Interviewer: The target is an HTH hxlR-type domain-containing protein, with this sequence: MFATNHAQGLYRGIEKYGGGSIRELTLRREAGGISHGTFVAARQELCELGLIAIERIARKPHYELINPVLAEVILARSKAIYEAGPEAVWSAKQAAKKSRLARESAKSDNSTDKSGNPSESAS

The starting binder is this nanobody: QLQLVESGGGLVQAGGSMRLSCAASGSPTDGYAGWHRQAPGKQRELVAAINFGVTYYDDSVKGRFTISRDNTKNTVYLQMNSLKVEDTAVYYCARLGLSGDYAKRYWGQGTQVTVSS

Folding the sequences together gives this model.
């Protein structure tokens, strides 16, 4: 399990303001002056890692911190990986990618290995 | 919309064991799943969570409860041992699901756990 440096910085920005409604430019500044594109990617990453939830209220994002104790464990692990250097970071990124591909492969097997059994979908 | 269905609740004697299940629609994930409980007249409280293999337990259940995941069944479990009367509550599972560009927390309908002395 791994959060990039930008995702770690973004989480700390959201935490600083206690969640809720926070302007994008405020969060980008708190995360080290990251671009809009980097912000969107980091936000998506935090959502996929289960560290934040987001609800639209009046068409604006409203941030919720998901279990801050669990988040500290995950972020501490990720920070230590970055401190261990580029090889450790590369390995962590490959492990995360491999885990995603294994999930996608299991989904694909489920859809076809019972003679045309359709992909599982919300029904 | 991510759908969650809890099962496994019921009546059990103090000191007994019970396993709750939370089956989810959609694709399996290693992401956030949590168990909460709400006793009559109390607020819903987080009991246990799992996220990418990292677990959290409330102090009141440490050593007695175990959260686990089986992605082949897209299901999260709560194994509850050494049950106490104060564990009596409606238990809800929660997971994160993508909603457009965001993640939203989804809840199941709840399953009643009653521990009799």
């Amino acid at each position: 399990m791994f959060a990039t440096n930008h995702a770690q910085g973004l989480y700390r920005g959201i935490e600083k303001y206690g969640g809720g409604s926070i302007r994008e430019l405020t969060l980008r500044r708190e995360a080290g002056g990251i671009s809009h594109g980097t912000f969107v990617a980091a936000r998506q990453e935090l959502c996929e890692l289960g560290l934040i939830a987001i609800e639209r209220i009046a068409r604006k994002p409203h941030y919720e911190l998901i279990n801050p104790v669990l988040a500290e464990v995950i972020l501490a692990r990720s920070k230590a990986i970055y401190e261990a250097g580029p090889e450790a970071v590369w390995s962590a990124k490959q492990a995360a990618k491999k885990s995603r591909l294994a999930r996608e492969s299991a989904k694909s097997d489920n859809s076809t290995d019972k003679s045309g059994n359709p992909s599982e979908s919300a029904s | 919309q991510l759908q969650l269905v809890e099962s496994g609740g019921g009546l059990v004697q103090a000191g007994g064991s019970m396993r709750l299940s939370c089956a989810a629609s959609g694709s399996p994930t290693d992401g956030y799943a949590g168990w909460h409980r709400q006793a009559p007249g109390k607020q819903r409280e987080l009991v246990a969570a799992i996220n990418f293999g990292v677990t959290y337990y409330d102090d009141s259940v440490k050593g007695r409860f175990t959260i686990s995941r089986d992605n082949t069944k897209n299901t999260v479990y709560l194994q509850m041992n050494s049950l106490k009367v104060e564990d009596t509550a409606v238990y809800y599972c929660a997971r994160l699901g993508l909603s457009g560009d965001y993640a939203k927390r989804y809840w199941g309908q709840g399953t009643q756990v009653t521990v009799s002395s």

Designer: All the structures and binding effects here come from computation rather than measurement.

Interviewer: Numbering each chain sequentially, is this binder improved by A to V at position 49, in CDR2?

Designer: It appears not; predicted binding is about the same. The alanine only grazes the target's N67 and L70, and valine grazes just L70, while the binder's Y32 loses its contact with that leucine. The extra bulk finds no real packing, and the starting design remains the current lead.

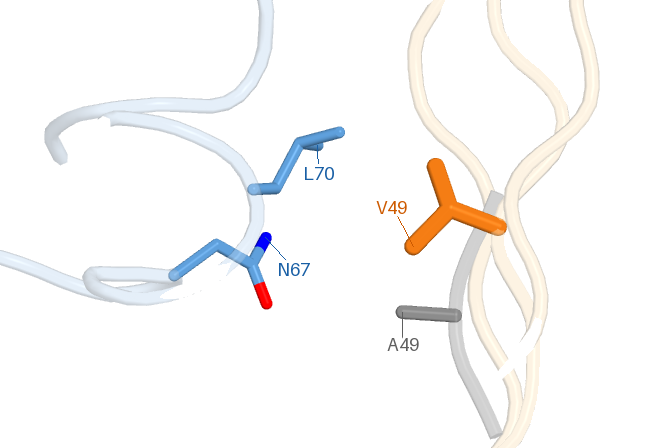
A to V at binder position 49, with the old side chain in gray, the new one in orange and target N67 and L70 in blue. Here and below, any dashes link polar atoms that lie close in one sampled model; only those that persist from model to model count as bonds in the text.

Interviewer: Suppose T to R at position 29, in CDR1, were present. Would this become a poorer binder?

Designer: No, it is predicted to be about as good as before. Threonine has no steady target contact, and arginine merely brushes the target's E48 and R103. The pose shifts, and binder Y32 comes off target L70. The new charge forms no salt bridge, and the edit is not kept.

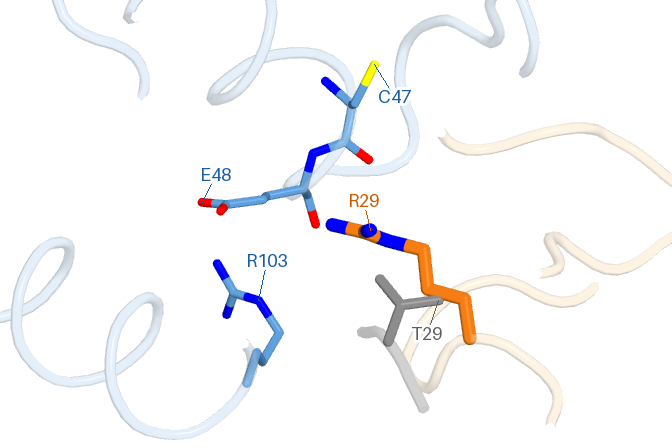
T to R at binder position 29, with target C47, E48 and R103.

Interviewer: Should I expect D to G at position 101, in CDR3, to leave binding intact, or change it?

Designer: Expect a change for the better. Neither residue holds a steady contact with the target, and binder Y32 loses target L70 as the pose shifts, so the contacts don't explain the gain. Glycine removes a charge and permits more backbone shapes, which may help the loop settle. This variant becomes the current lead.

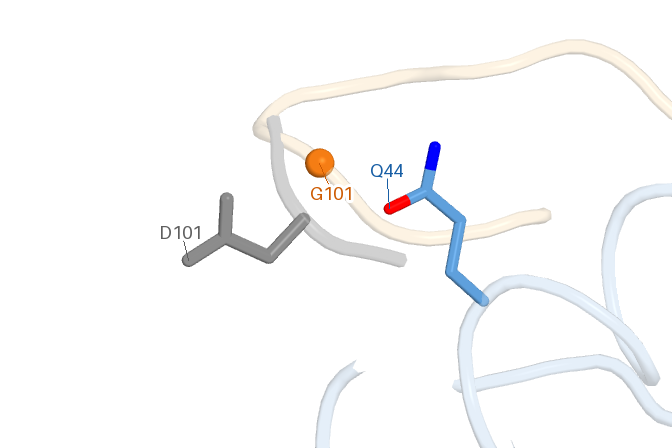
D to G at binder position 101, with target Q44.

Interviewer: What's your verdict on R to N at position 105, in CDR3: a help, a hindrance, or neither?

Designer: A large hindrance to predicted binding. The arginine forms a salt bridge with target E64 and lies against target I66. With asparagine, the binder cannot be placed on the target with confidence. A short, neutral side chain probably lacks both the reach and the charge to hold that glutamate. The binder keeps R105.

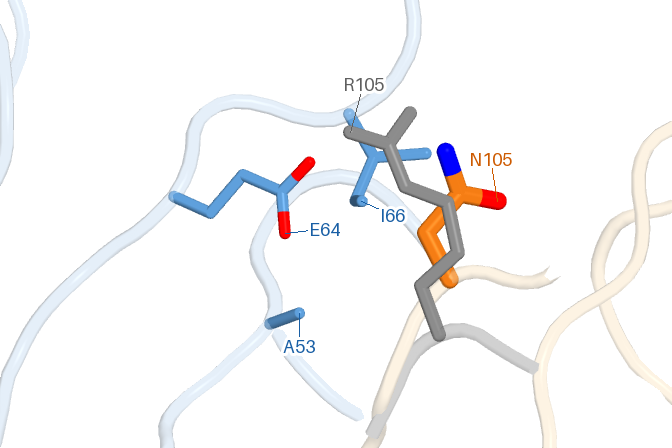
R to N at binder position 105, with target A53, E64 and I66.

Interviewer: What's the likely effect of L to M at position 96, in CDR3?

Designer: A predicted loss in binding. Leucine rests against the target's G50 and I66. Methionine keeps I66 but trades G50 for target A53, and binder F52 gains contact with target E48. Both side chains are hydrophobic, so shape may be the difference, with branched leucine fitting better than the more flexible methionine. Leucine stays.

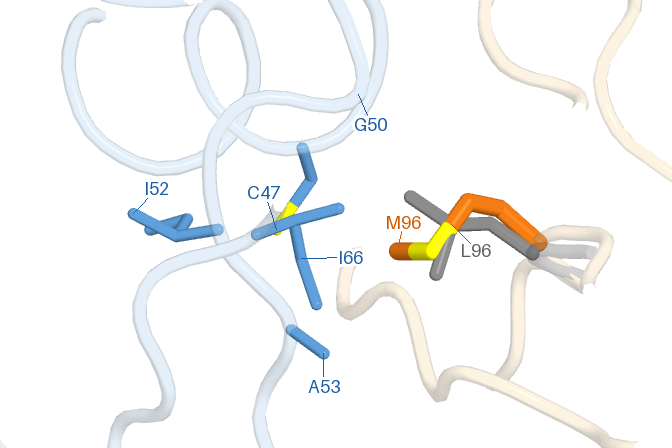
L to M at binder position 96, with target G50, A53 and I66 among the residues shown.

Interviewer: Does Y to F at position 102, in CDR3, give the target a stronger partner than the current lead?

Designer: No, an equivalent one, as modelled. Both rings sit against the target's R43, I54, R56 and P61. Phenylalanine gives up the tyrosine's hydrogen bond to R56 at no evident cost, which suggests that the ring matters more than its hydroxyl. The current lead keeps tyrosine.

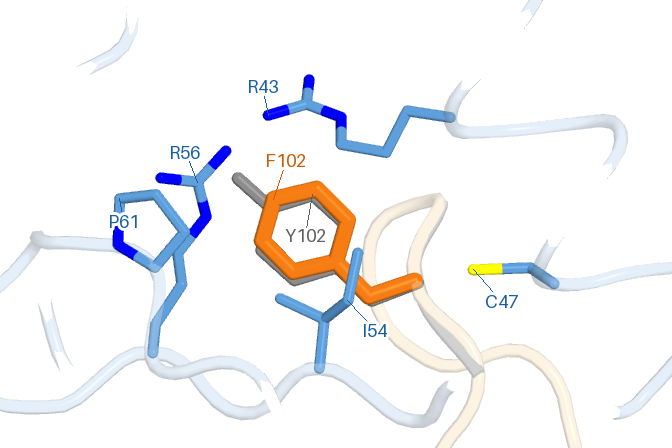
Y to F at binder position 102, with target R43, C47, I54, R56 and P61.

Interviewer: Is the binder improved by Y to K at that same position?

Designer: It appears not; predicted binding worsens. Where tyrosine has its ring packing and hydrogen bond, the lysine variant yields no reliable pose to inspect. Lysine has no flat ring and would bring a positive charge near the target's R43 and R56, either of which could explain why it fares worse than phenylalanine. The edit is dropped.

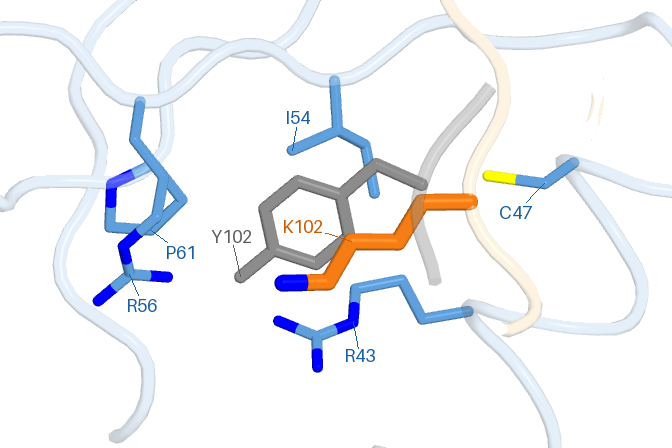
Y to K at binder position 102, with target R43, C47, I54, R56 and P61.

Interviewer: Suppose the binder carried P to L at position 28, in CDR1. Would it bind more poorly?

Designer: No, computed binding is about as good as before. Neither proline nor leucine steadily touches the target in this comparison. The pose moves and binder Y32 loses contact with target G50, apparently with little consequence. Proline is retained.

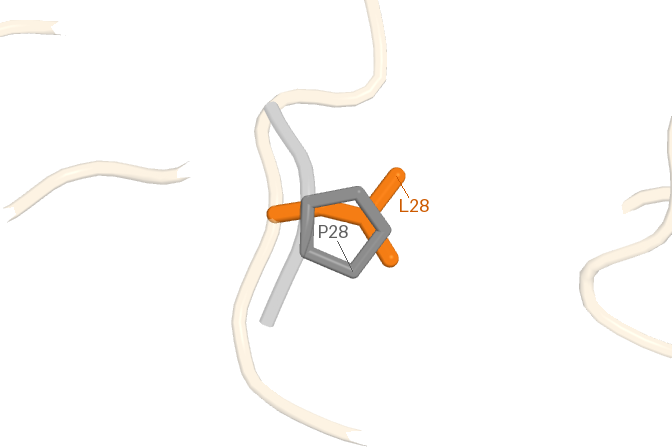
P to L at binder position 28, with no target residue near enough to be drawn.

Interviewer: Should I expect K to R at position 104, in CDR3, to leave binding intact, or change it?

Designer: Expect it to stay intact. Lysine only skims the target's A53, I54 and E55, and arginine skims the first two. As the pose shifts, binder F52 loses target R103 and binder Y102 loses target P61. Exchanging positive side chains at such a light contact seems to matter little, and the current lead stands.

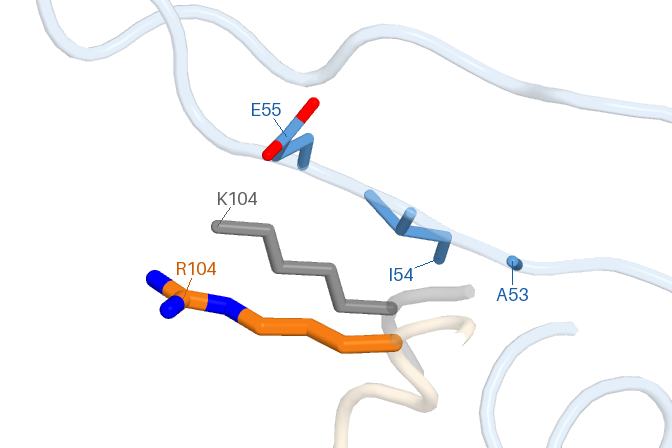
K to R at binder position 104, with target A53, I54 and E55.

Interviewer: Is D to T at position 30, in CDR1, a help, a hindrance, or neither?

Designer: A help, according to the prediction. Aspartate lies against target R103 and forms a salt bridge with it, whereas threonine settles against target E48 and G50 in a shifted pose. Binder Y32 moves from target G50 to L70, and binder Y102 loses target P61. A small neutral residue plausibly sits beside the acidic E48 more easily than aspartate could, making the salt bridge worth losing. The edit joins G101 in the current lead.

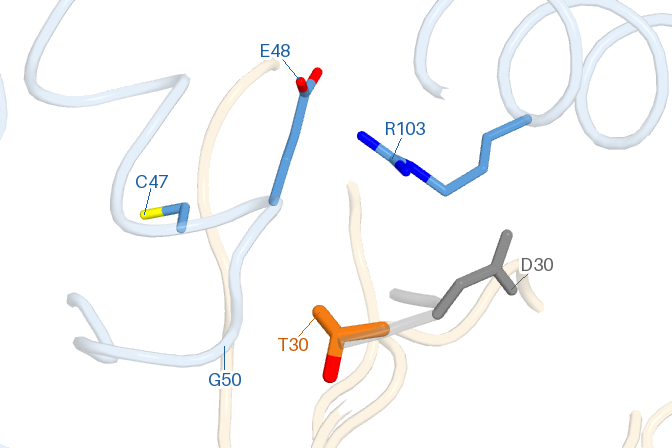
D to T at binder position 30, with target C47, E48, G50 and R103.

Interviewer: What's the likely effect of K to Y at position 104?

Designer: No real change in predicted binding. Lysine makes glancing contact with the target's A53 and I54, while tyrosine packs properly against I54. With lysine, arginine and tyrosine all faring alike, this position looks tolerant. The binder keeps lysine.

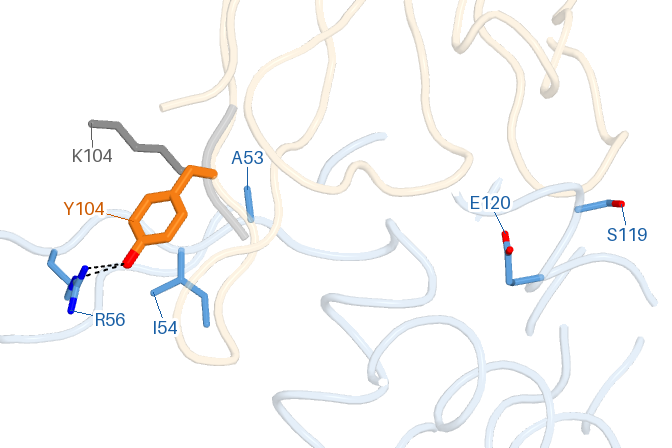
K to Y at binder position 104, with target A53, I54 and R56 among the residues shown.

Interviewer: Does A to L at position 103, in CDR3, give the target a stronger partner than the current lead?

Designer: No, it is predicted to be a far weaker one. Alanine tucks against target C47, and its backbone hydrogen bonds to the backbone of I54, in a target strand. With leucine, no dependable binding arrangement emerges. Backbone pairing needs a close approach, so the larger side chain probably has no room. Alanine stays.

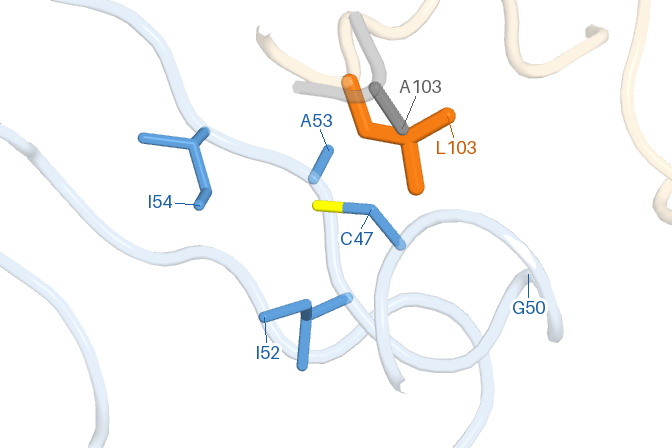
A to L at binder position 103, with the variant laid onto the earlier design's pose beside target C47, G50, I52, A53 and I54.

Interviewer: Is the binder improved by N to D at position 51, in CDR2?

Designer: It appears not; modelled binding hardly changes. Asparagine hydrogen bonds to the backbone of target L49. Aspartate loses that bond and rests against target I74 instead. The bond therefore seems dispensable, at least when the replacement is of similar size. The edit is not carried forward.

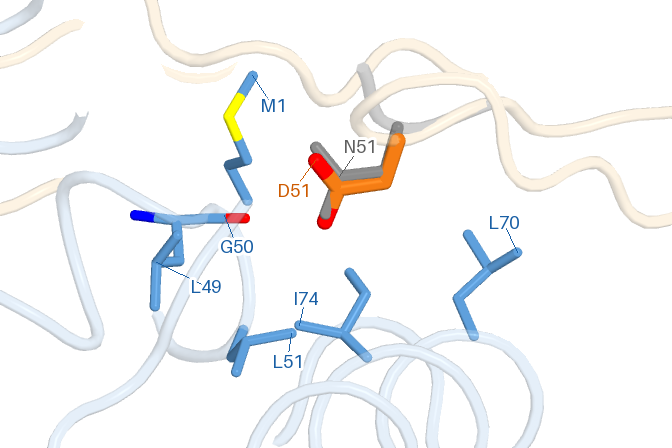
N to D at binder position 51, with target L49, L70 and I74 among the residues shown.

Interviewer: Suppose L to K at position 98, in CDR3, were present. Would this become a poorer binder?

Designer: Yes, the prediction is for a poorer one. Leucine lies against C47 and E48 in a target helix. Lysine loses that packing and ends up near target K107, another positive charge. The pose also shifts, taking binder T30 off target E48 and G50, and binder V54 off target V73. Lost packing and repulsion may both contribute, and leucine is kept.

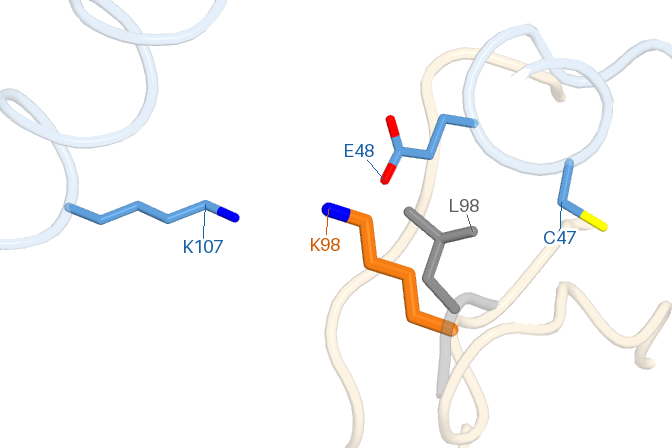
L to K at binder position 98, with target C47, E48 and K107.

Interviewer: Should I expect T to H at position 30 to leave binding intact, or change it?

Designer: Expect a change for the worse. Threonine fits against the target's E48 and G50. Histidine keeps E48, loses G50 and adds hydrogen bonds to the target backbone at C47 and E48. In the shifted pose, binder V54 trades target V73 for M1, and binder R105 gains target I66. The new bonds alone would suggest a gain, so the contacts give no clear explanation; perhaps accommodating the ring spoils the wider fit. Threonine stays.

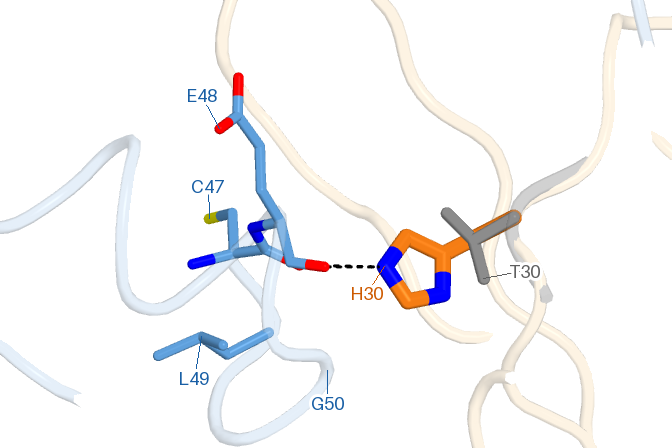
T to H at binder position 30, with the old binder laid onto the new pose beside target C47, E48, L49 and G50.

Interviewer: What's your verdict on G to D at position 53, in CDR2: a help, a hindrance, or neither?

Designer: A help to computed binding. Glycine has no stable contact with the target. Aspartate, with a shift in pose, forms a salt bridge to R77 on a target helix. Pairing with that charge while the other contacts hold is the likely source of the gain. The edit enters the current lead.

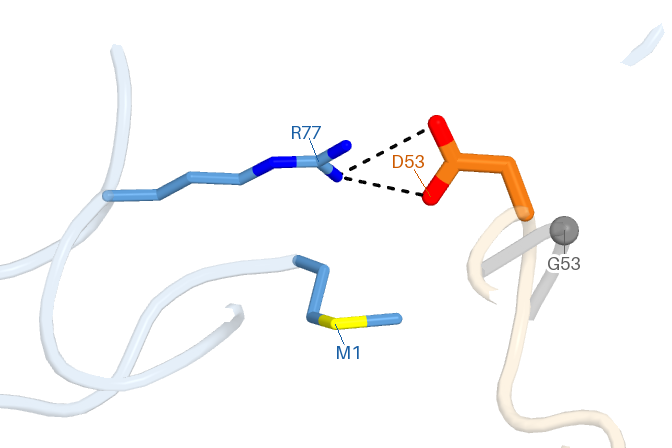
G to D at binder position 53, with target M1 and R77.

Interviewer: What's the likely effect of N to W at position 51?

Designer: A large loss in predicted binding. In the current lead, asparagine bonds to the backbone of target L49 and touches target I74. Tryptophan keeps both, adds a bond to the backbone of target G50, and spreads over the target's M1, G50, L51, N67 and L70. Binder R105 also gains a hydrogen bond to the backbone of target I66. These added contacts don't account for the loss. Since the small asparagine and aspartate are both tolerated, the bulky ring may crowd the site. The edit is dropped.

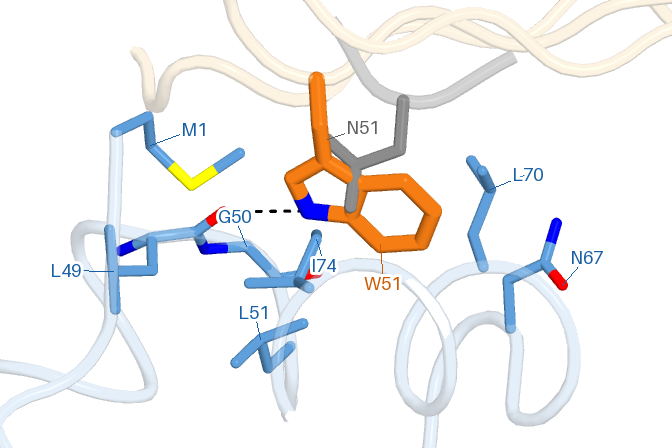
N to W at binder position 51, with target M1, L49, G50, L51, N67, L70 and I74.

Interviewer: Which design comes out best overall?

Designer: The one carrying D to G at position 101, D to T at position 30 and G to D at position 53. It is predicted to bind far better than the start, and its interface is modelled with confidence. Its sequence is: QLQLVESGGGLVQAGGSMRLSCAASGSPTTGYAGWHRQAPGKQRELVAAINFDVTYYDDSVKGRFTISRDNTKNTVYLQMNSLKVEDTAVYYCARLGLSGGYAKRYWGQGTQVTVSS

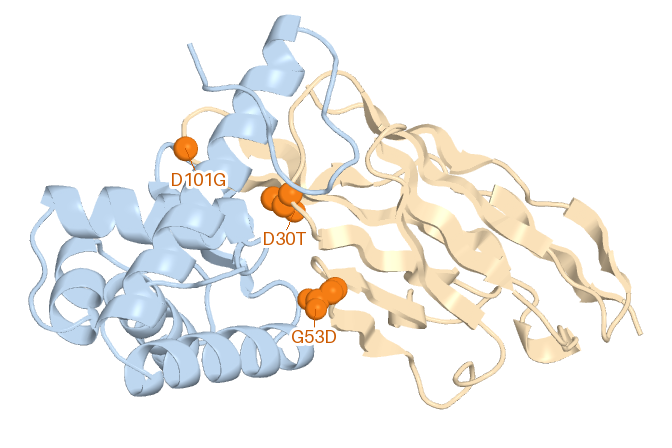
The whole final complex, with the target in pale blue, the binder in pale orange and the side chains that differ from the start as orange spheres.

Interviewer: What does this target want from a binder?

Designer: The predictions favor a closely fitted CDR3. That means an aromatic ring at binder position 102 against target R43, I54 and R56, a small alanine at 103 where the backbones pair, and arginine at 105 to reach target E64. They also favor leucines at binder positions 96 and 98, the first against target G50 and I66 and the second against target C47 and E48. Glycine is preferred to aspartate at binder position 101, despite making no steady contact.

In the other loops, they favor a small neutral threonine at position 30 beside target E48, a compact residue at 51, and an acidic one at 53 facing target R77. The binder's Y32, F52, V54 and Y56 cover a hydrophobic surface that includes target L49, I66, V69, L70 and V73, though no trial edits those binder positions.

The things to avoid are bulk at binder positions 51 and 103 and losing the arginine at 105, which bring the largest predicted losses. Lysine at 98 or 102, methionine at 96 and histidine at 30 are also disfavored, while the edits tried at 28, 29, 49 and 104 make little difference. Overall, the predictions favor side chains whose size and charge suit their site over ones that simply touch more of the target.